The starting design is a nanobody modelled against a bacterial GCN5-related N-acetyltransferase.

Target sequence: MLPTIRKATTGDISQIVDFQMNMALETERLELNRDILTAGVTNVLTGDRGASYYMAEIEGTLAGMLMITLEWSDWRNGWVWWIQSVYTRPEFRGKGLYKMLYSHIVNLAEKSEEVSGIRLYVDKTNTSAQKVYKTLGMNGDHYLVYEWMKG

Starting nanobody: QVQLVESGGGLVQPGGSLRLSCAASGSSFSNLDLGWYRQAPGKQRELVAHITNLGVKEYADSVKGRFTISRDNAKNTVYLQMNSLKPEDTAVYYCNEYTETVYYYDYGYSYKSLSWGQGTQVTVSS

Structure prediction before any mutation:
């Protein structure tokens, strides 16, 4: 059983929406508005929003995903890629899919002279994910994230 | 689906330069991975360069340092700047849309071409 990775297409919209709904419910106990989410996912896949989804498959079944968004760093004269919306379907967890997705993104970033690094958020209470990121060589000690959301 | 139209081919002397353009029609250009391939008479079509939607570039060894792939998402166009041209660069050049599949356990990857342009002839001859 060989996992594969590919970039999402517009044919993946409904599955991406389902993954995002499930992720938000599981990690945030938040039920997202499906119509708003569908429009947002569609805009990523059809517009120039500085974002991309990557899909992991096992034997033709979509098993997980992540999203990349872009940050320009004037200090580095280069891009920083943000890993967001990481999700693995429960039945495929524990099989290294996230590491595979992460490694693919690192490989893409290493190939690009214009990319200076990778960042992500992790929930403060998710100690398992924090351990994984530390093992992968990421540093979580520099910053706290603060947010103000309109509305 | 995306439709691709190449232009900019022609006859050029060794050491010269050409810039190929590939215009894409479709609403999803900024999400596409795009590339240039070429085919000389009697040979298999071969990769020249790839560029992902995130700007990651790859080149065949035979063109590294001489050719540059780029994209302009505002114009829905991908370019191939070809410098220091050699007679062995003579071929029909095709623009394509591709997808990459990475096979974790096999350390392999494959490119699948999803659509192709009609091609533009480049001839390098004195």
């Amino acid at each position: 059983m060989l996992p594969t990775i590919r970039k999402a297409t517009t044919g993946d919209i409904s599955q991406i929406v389902d993954f995002q709904m499930n992720m938000a419910l599981e990690t945030e106990r938040l039920e997202l508005n499906r119509d708003i989410l569908t429009a947002g996912v569609t805009n990523v896949l059809t517009g120039d929003r500085g974002a991309s989804y990557y899909m992991a498959e096992i034997e033709g079944t979509l098993a997980g995903m992540l999203m990349i968004t872009l940050e320009w760093s004037d200090w580095r004269n280069g891009w920083v890629w943000w890993i967001q919306s990481v999700y693995t379907r429960p039945e495929f967890r524990g099989k290294g899919l996230y590491k595979m997705l992460y490694s693919h993104i690192v490989n893409l970033a290493e190939k690009s002279e214009e990319v200076s690094g990778i960042r992500l958020y992790v929930d403060k209470t998710n100690t398992s994910a924090q351990k994984v990121y530390k093992t992968l060589g990421m540093n979580g000690d520099h910053y706290l994230v603060y947010e103000w959301m309109k509305g | 689906q995306v439709q691709l139209v190449e232009s900019g081919g022609g006859l050029v002397q060794p050491g010269g330069s050409l810039r190929l353009s590939c215009a894409a029609s479709g609403s999803s250009f900024s999400n596409l991975d795009l590339g240039w391939y070429r085919q000389a008479p009697g040979k298999q079509r071969e990769l020249v360069a790839h560029i992902t939607n995130l700007g990651v570039k790859e080149y065949a060894d035979s063109v590294k340092g001489r050719f540059t792939i780029s994209r302009d998402n505002a114009k829905n166009t991908v370019y191939l700047q070809m410098n220091s041209l050699k007679p062995e660069d003579t071929a029909v050049y095709y623009c394509n849309e591709y997808t990459e599949t990475v096979y974790y356990y096999d350390y392999g990857y494959s490119y699948k071409s999803l659509s192709w342009g009609q091609g533009t002839q480049v001839t390098v001859s004195s």

Numbering runs sequentially along each chain and follows no antibody scheme. CDR1 lies against target residues Leu45 to Asp48, and its Asp33 forms a salt bridge with target Lys7. CDR2 rests Leu54 and Val56 on a largely hydrophobic surface around target Trp81. CDR3 follows the target's N-terminal segment, with binder Val102 pairing backbone to backbone with target Ile5. The structures are predicted, and every verdict on binding is computed from their interfaces rather than measured.

## Design 1: Thr99Gln

Thr99Gln is favored by the calculation and enters the baseline. This CDR3 threonine makes no consistent contact, whereas glutamine lies against target Arg6 and hydrogen-bonds to the backbone of target Lys7. The longer side chain probably bridges a gap that threonine cannot.

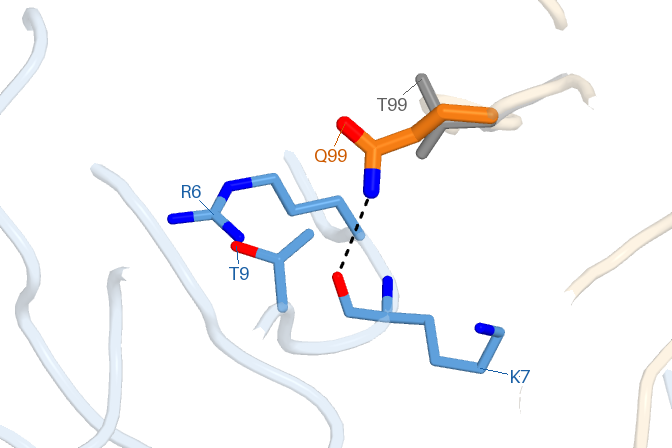
Thr99Gln near target Arg6, Lys7 and Thr9, with the old side chain gray, the new one orange and target residues blue. The close-ups each come from a single predicted structure, whose polar contacts are dashed; a bond that most other predictions lack is treated as absent in the text.

## Design 2: Val56Trp

Val56Trp is predicted to be severely damaging and is dropped. Valine in CDR2 sits against target Trp81 and Lys111, but with tryptophan the nanobody cannot be placed reliably. The indole may be too bulky for this space.

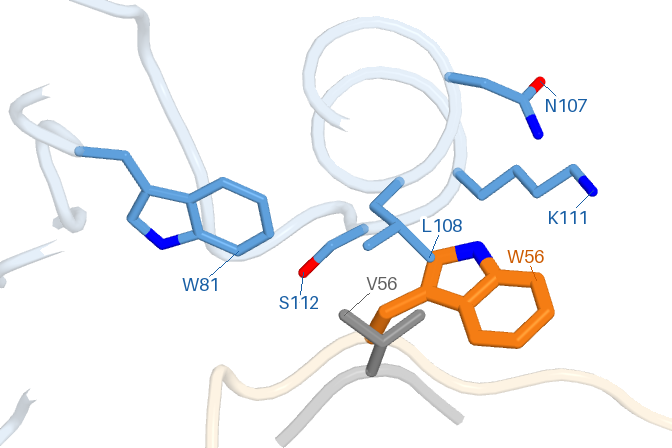
Val56Trp beside target Trp81, Leu108 and Lys111.

## Design 3: Ser28Thr

With Ser28Thr, computed binding goes down, so serine stays. Both residues only graze target Leu45 and Thr46 from CDR1, and the contacts do not explain the cost of the extra methyl group.

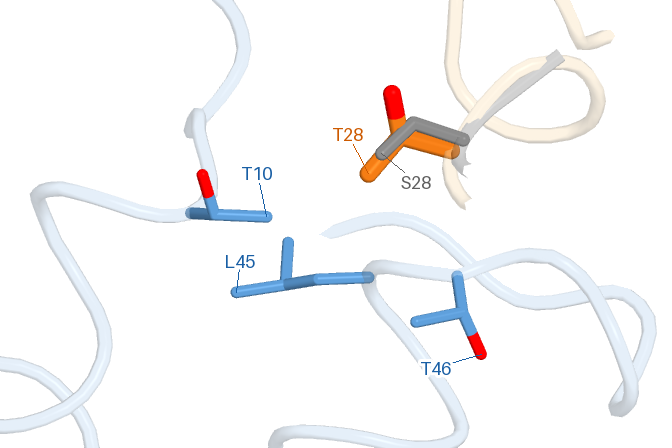
Ser28Thr near target Thr10, Leu45 and Thr46.

## Design 4: Asn31Tyr

Asn31Tyr is predicted to be beneficial and is carried forward. Asparagine in CDR1 touches target Leu45 and hydrogen-bonds through its backbone to target Lys7. Tyrosine keeps those interactions, spreads over target Lys7, Ala8, Val44 and Ser52, and bonds to the Ala8 backbone. A ring with a polar tip seems well suited to this mixed surface. Nearby, binder Asn53 gains a hydrogen bond to target Lys7, while binder Ser30 loses its bonds to the backbone of target Gly47 and Asp48.

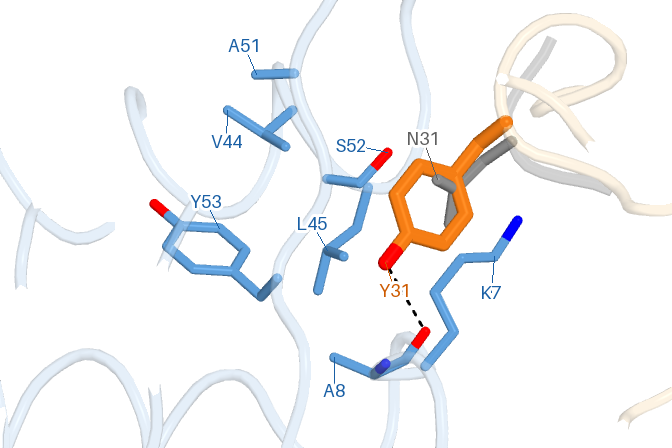
Asn31Tyr among target Lys7, Ala8, Val44, Leu45 and Ser52.

## Design 5: Val56Ile

Val56Ile is predicted to be neutral, and the baseline keeps valine. Isoleucine retains contact with target Leu108 and Lys111 but loses target Trp81. The site apparently accepts a slightly larger aliphatic group without profiting from it.

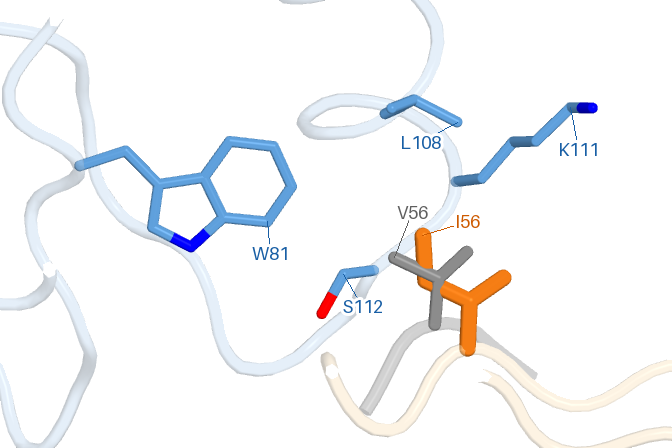
Val56Ile beside target Trp81, Leu108 and Lys111.

## Design 6: Thr101Asn/Tyr104Ala

The calculation disfavors Thr101Asn/Tyr104Ala, and neither CDR3 mutation is kept. Binder Thr101 rests on target Thr4, whereas asparagine only brushes target Ile5 and Arg6. Alanine preserves the tyrosine's backbone hydrogen bond to target Pro3 and its contacts with target Pro3 and Met100, though it has less surface to offer. Either mutation could be responsible.

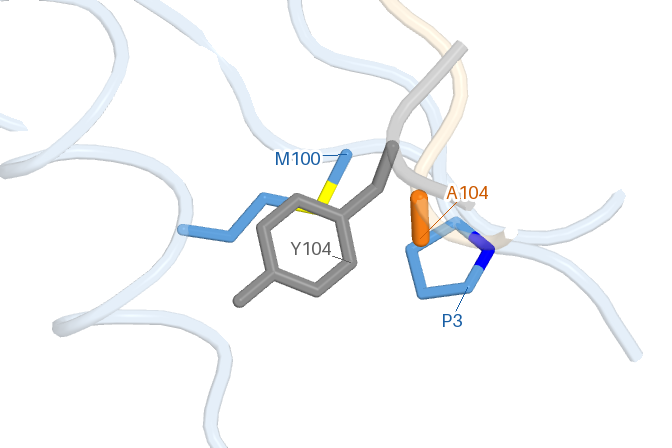
Tyr104Ala with target Pro3 and Met100.

## Design 7: Leu54Phe

Leu54Phe sends computed binding sharply down and is discarded. Leucine in CDR2 nestles against target Tyr54, Leu70 and Trp81. Phenylalanine trades target Tyr54 for Ser52 and Ile68, while binder Asn53 and Val56 lose their packing against target Lys7 and Leu108, respectively. The rigid ring may be displacing the rest of the loop.

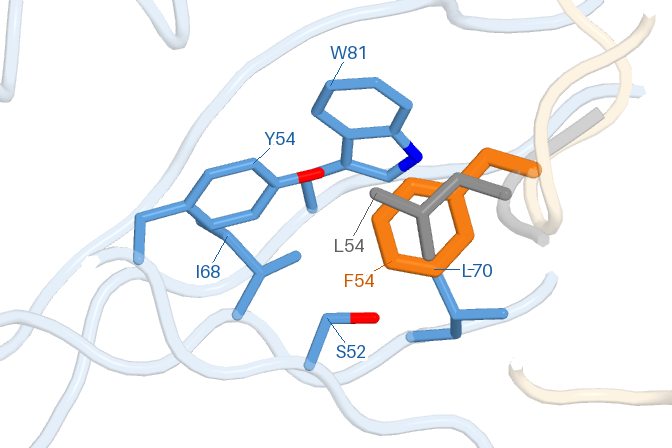
Leu54Phe among target Ser52, Tyr54, Ile68, Leu70 and Trp81.

## Design 8: Ser30Ala/Tyr105Glu

Ser30Ala/Tyr105Glu is predicted to be advantageous, and both mutations join the baseline. In CDR1, alanine touches target Asp48 as serine did. In CDR3, glutamate contacts target Leu2 where tyrosine contacted Pro3, and it forms no salt bridge. Binder Asn53 also exchanges its packing against target Lys7 for a hydrogen bond to the backbone of target Ala51. A subtle reseating may underlie the gain, which cannot be assigned to either mutation alone.

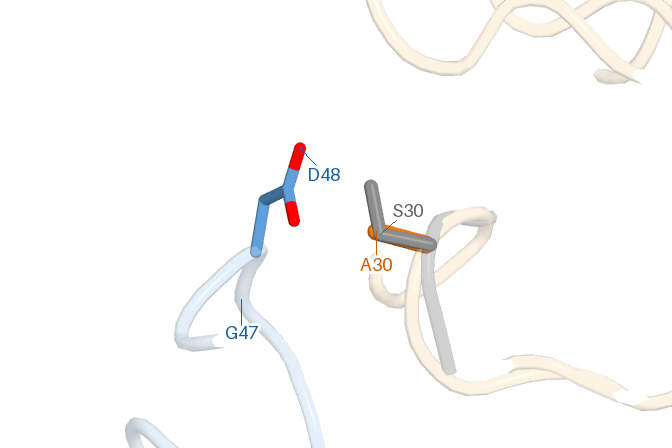
Ser30Ala next to target Gly47 and Asp48.

## Design 9: Thr52Ile/Tyr104Met

With Thr52Ile/Tyr104Met, computed binding goes up, making this the baseline. Binder Thr52 in CDR2 has no stable partner, but isoleucine reaches target Leu108. In CDR3, methionine keeps the tyrosine's contacts with target Ile5 and Met100 and gives up its hydrogen bond to the Met100 backbone. It also lies against target Pro3 and pairs with its backbone. Both mutations match nonpolar side chains to nonpolar surface, and either or both may help.

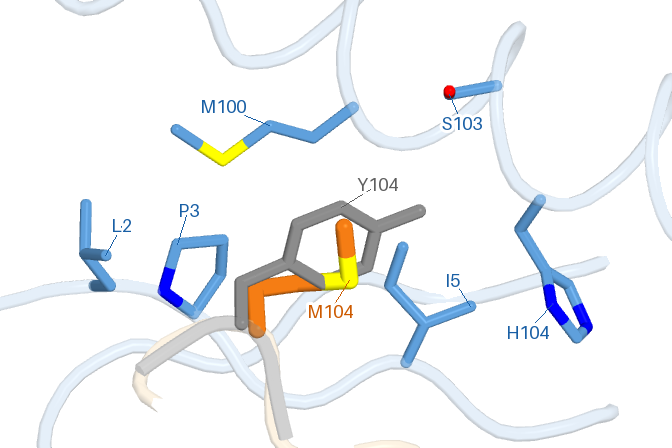
Tyr104Met near target Pro3, Ile5, Met100 and His104.

## Design 10: Leu54Tyr/Thr101Asn

Leu54Tyr/Thr101Asn is strongly disfavored by the calculation, so the baseline stands. Leucine now contacts target Ser52, Ile68, Leu70 and Trp81, of which tyrosine retains only Leu70. Binder Asn53 loses its bond to target Ala51, while binder residue 101 stays against target Thr4. The contacts point toward CDR2, although this pair cannot separate the effects.

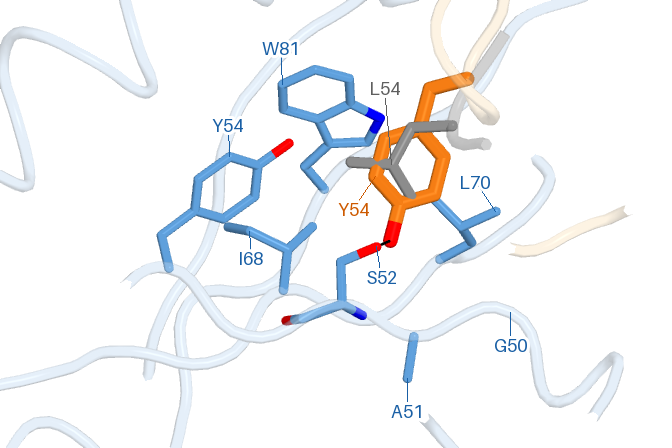
Leu54Tyr among target Ser52, Ile68, Leu70 and Trp81.

## Design 11: Ala30Arg/Ile52Val

Ala30Arg/Ile52Val is predicted to be deleterious and is set aside. Arginine adds a salt bridge to target Asp48, which alanine simply touches. Valine loses the isoleucine's contact with target Leu108 and only skims target Tyr54. Other CDR2 contacts rearrange: binder Val56 moves from target Trp81 to Leu108, and binder Asn53 loses its bond to target Ala51. Whichever mutation is responsible, a new charge pair does not guarantee a gain.

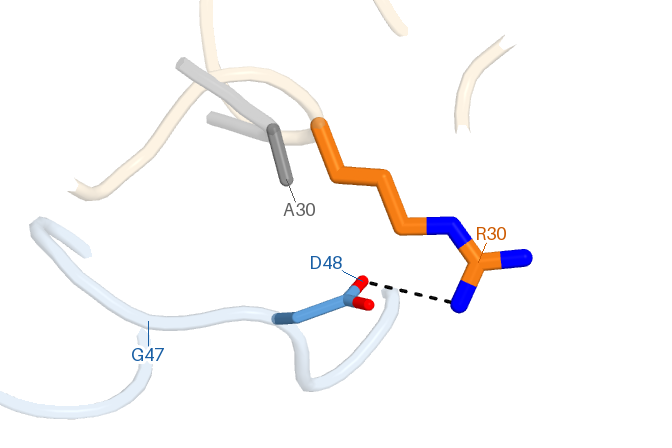
Ala30Arg next to target Gly47 and Asp48.

## Design 12: Asp33Trp

Asp33Trp is predicted to be highly damaging, so aspartate remains. Tryptophan lies against target Lys7 and Tyr54 but cannot replace the salt bridge to that lysine. Binder Asn53 loses its hydrogen bonds to target Lys7 and Ala51, and binder Tyr31 its packing against target Ala8. Lost charge and added bulk probably both disturb this network.

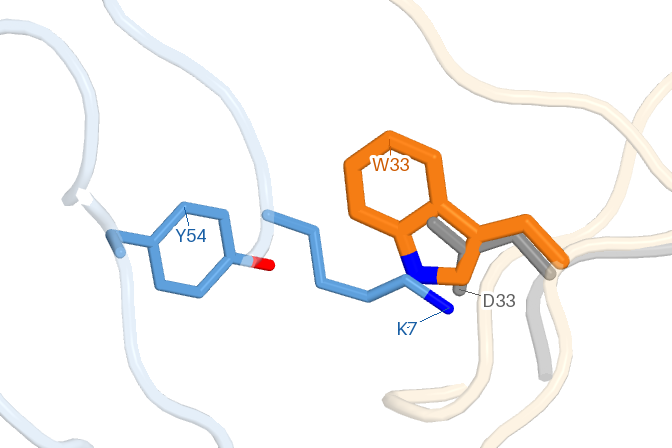
Asp33Trp with target Lys7 and Tyr54.

## Design 13: Leu54Tyr

With Leu54Tyr alone, computed binding goes far down, and the baseline is unchanged. Tyrosine meets target Gly50 and Ala51 and hydrogen-bonds to their backbone, but abandons target Ser52, Ile68 and Trp81. Binder Asn53 again loses its bond to target Ala51. The new polar contacts seem a poor substitute for leucine's fit, and this mutation could suffice to explain design 10.

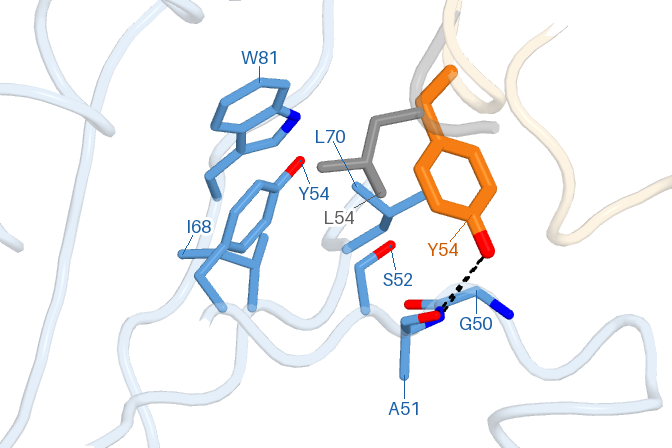
Leu54Tyr near target Gly50, Ala51, Leu70 and Trp81.

## Design 14: Leu54Arg

The calculation heavily disfavors Leu54Arg, which is not adopted. No dependable binding arrangement emerges, so there are no new contacts to compare. A long, charged side chain is plausibly costly to bury where leucine meets target Ile68, Leu70 and Trp81.

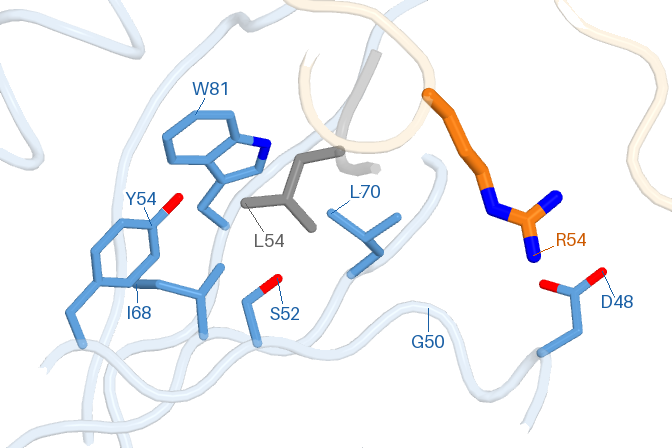
Leu54Arg laid onto the earlier design's pose, with target Asp48, Ile68, Leu70 and Trp81.

## Design 15: Tyr31Val/Leu32Pro

Tyr31Val/Leu32Pro is predicted to be strongly deleterious, and both mutations are rejected. The nanobody's position becomes uncertain. In the baseline, binder Tyr31 spans the surface from target Lys7 to Leu45, while binder Leu32 hardly meets that lysine. Valine lacks the ring's reach and proline may distort CDR1, but their effects cannot be told apart.

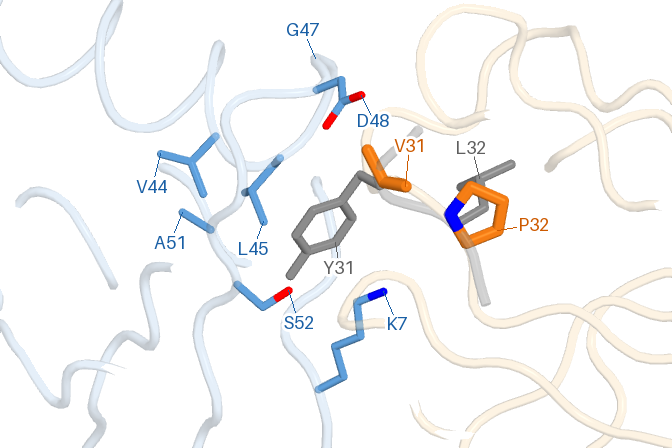
Tyr31Val/Leu32Pro near target Lys7, Val44, Leu45 and Ser52.

## Design 16: Leu54Phe

Leu54Phe, now on the updated baseline, lowers computed binding, though less steeply than in design 7, and leucine stays. Phenylalanine keeps all of leucine's partners and adds target Gly50 and Ala51, yet binder Asn53 loses its bond to that alanine's backbone. The ring seems to gain contact at its neighbor's expense.

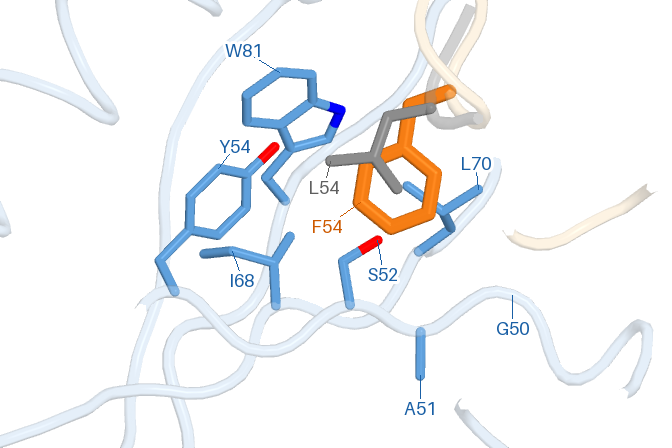
Leu54Phe among target Gly50, Ala51, Ile68, Leu70 and Trp81.

## The final design

The best overall is design 9, which carries Ser30Ala/Asn31Tyr/Thr52Ile/Thr99Gln/Tyr104Met/Tyr105Glu. The calculation favors it greatly over the start and models its interface with confidence.

Final nanobody: QVQLVESGGGLVQPGGSLRLSCAASGSSFAYLDLGWYRQAPGKQRELVAHIINLGVKEYADSVKGRFTISRDNAKNTVYLQMNSLKPEDTAVYYCNEYQETVYMEDYGYSYKSLSWGQGTQVTVSS

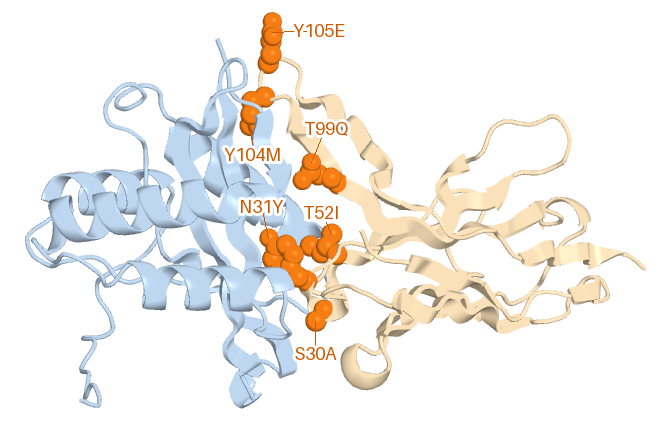
The final complex, with the target pale blue, the binder pale orange and side chains that differ from the start as orange spheres.

The predictions favor a binder that surrounds target Lys7, using a hydrogen-bonding aromatic at binder position 31, a carboxylate at 33, and amides at 53 and 99. Along the target's N-terminal segment, they favor backbone pairing through binder Val102 and Met104. On the hydrophobic surface around target Trp81 and Leu108, they favor moderately sized aliphatic side chains: leucine at binder position 54 and valine or isoleucine at 56. Binder Ile52 with Met104, and Ala30 with Glu105, are supported only as pairs.

The predictions argue against aromatic rings or arginine at binder position 54, tryptophan at 33 or 56, and valine at 31 combined with proline at 32. Above all, they favor adding contacts while preserving the salt bridge to target Lys7 and the close fit of CDR2.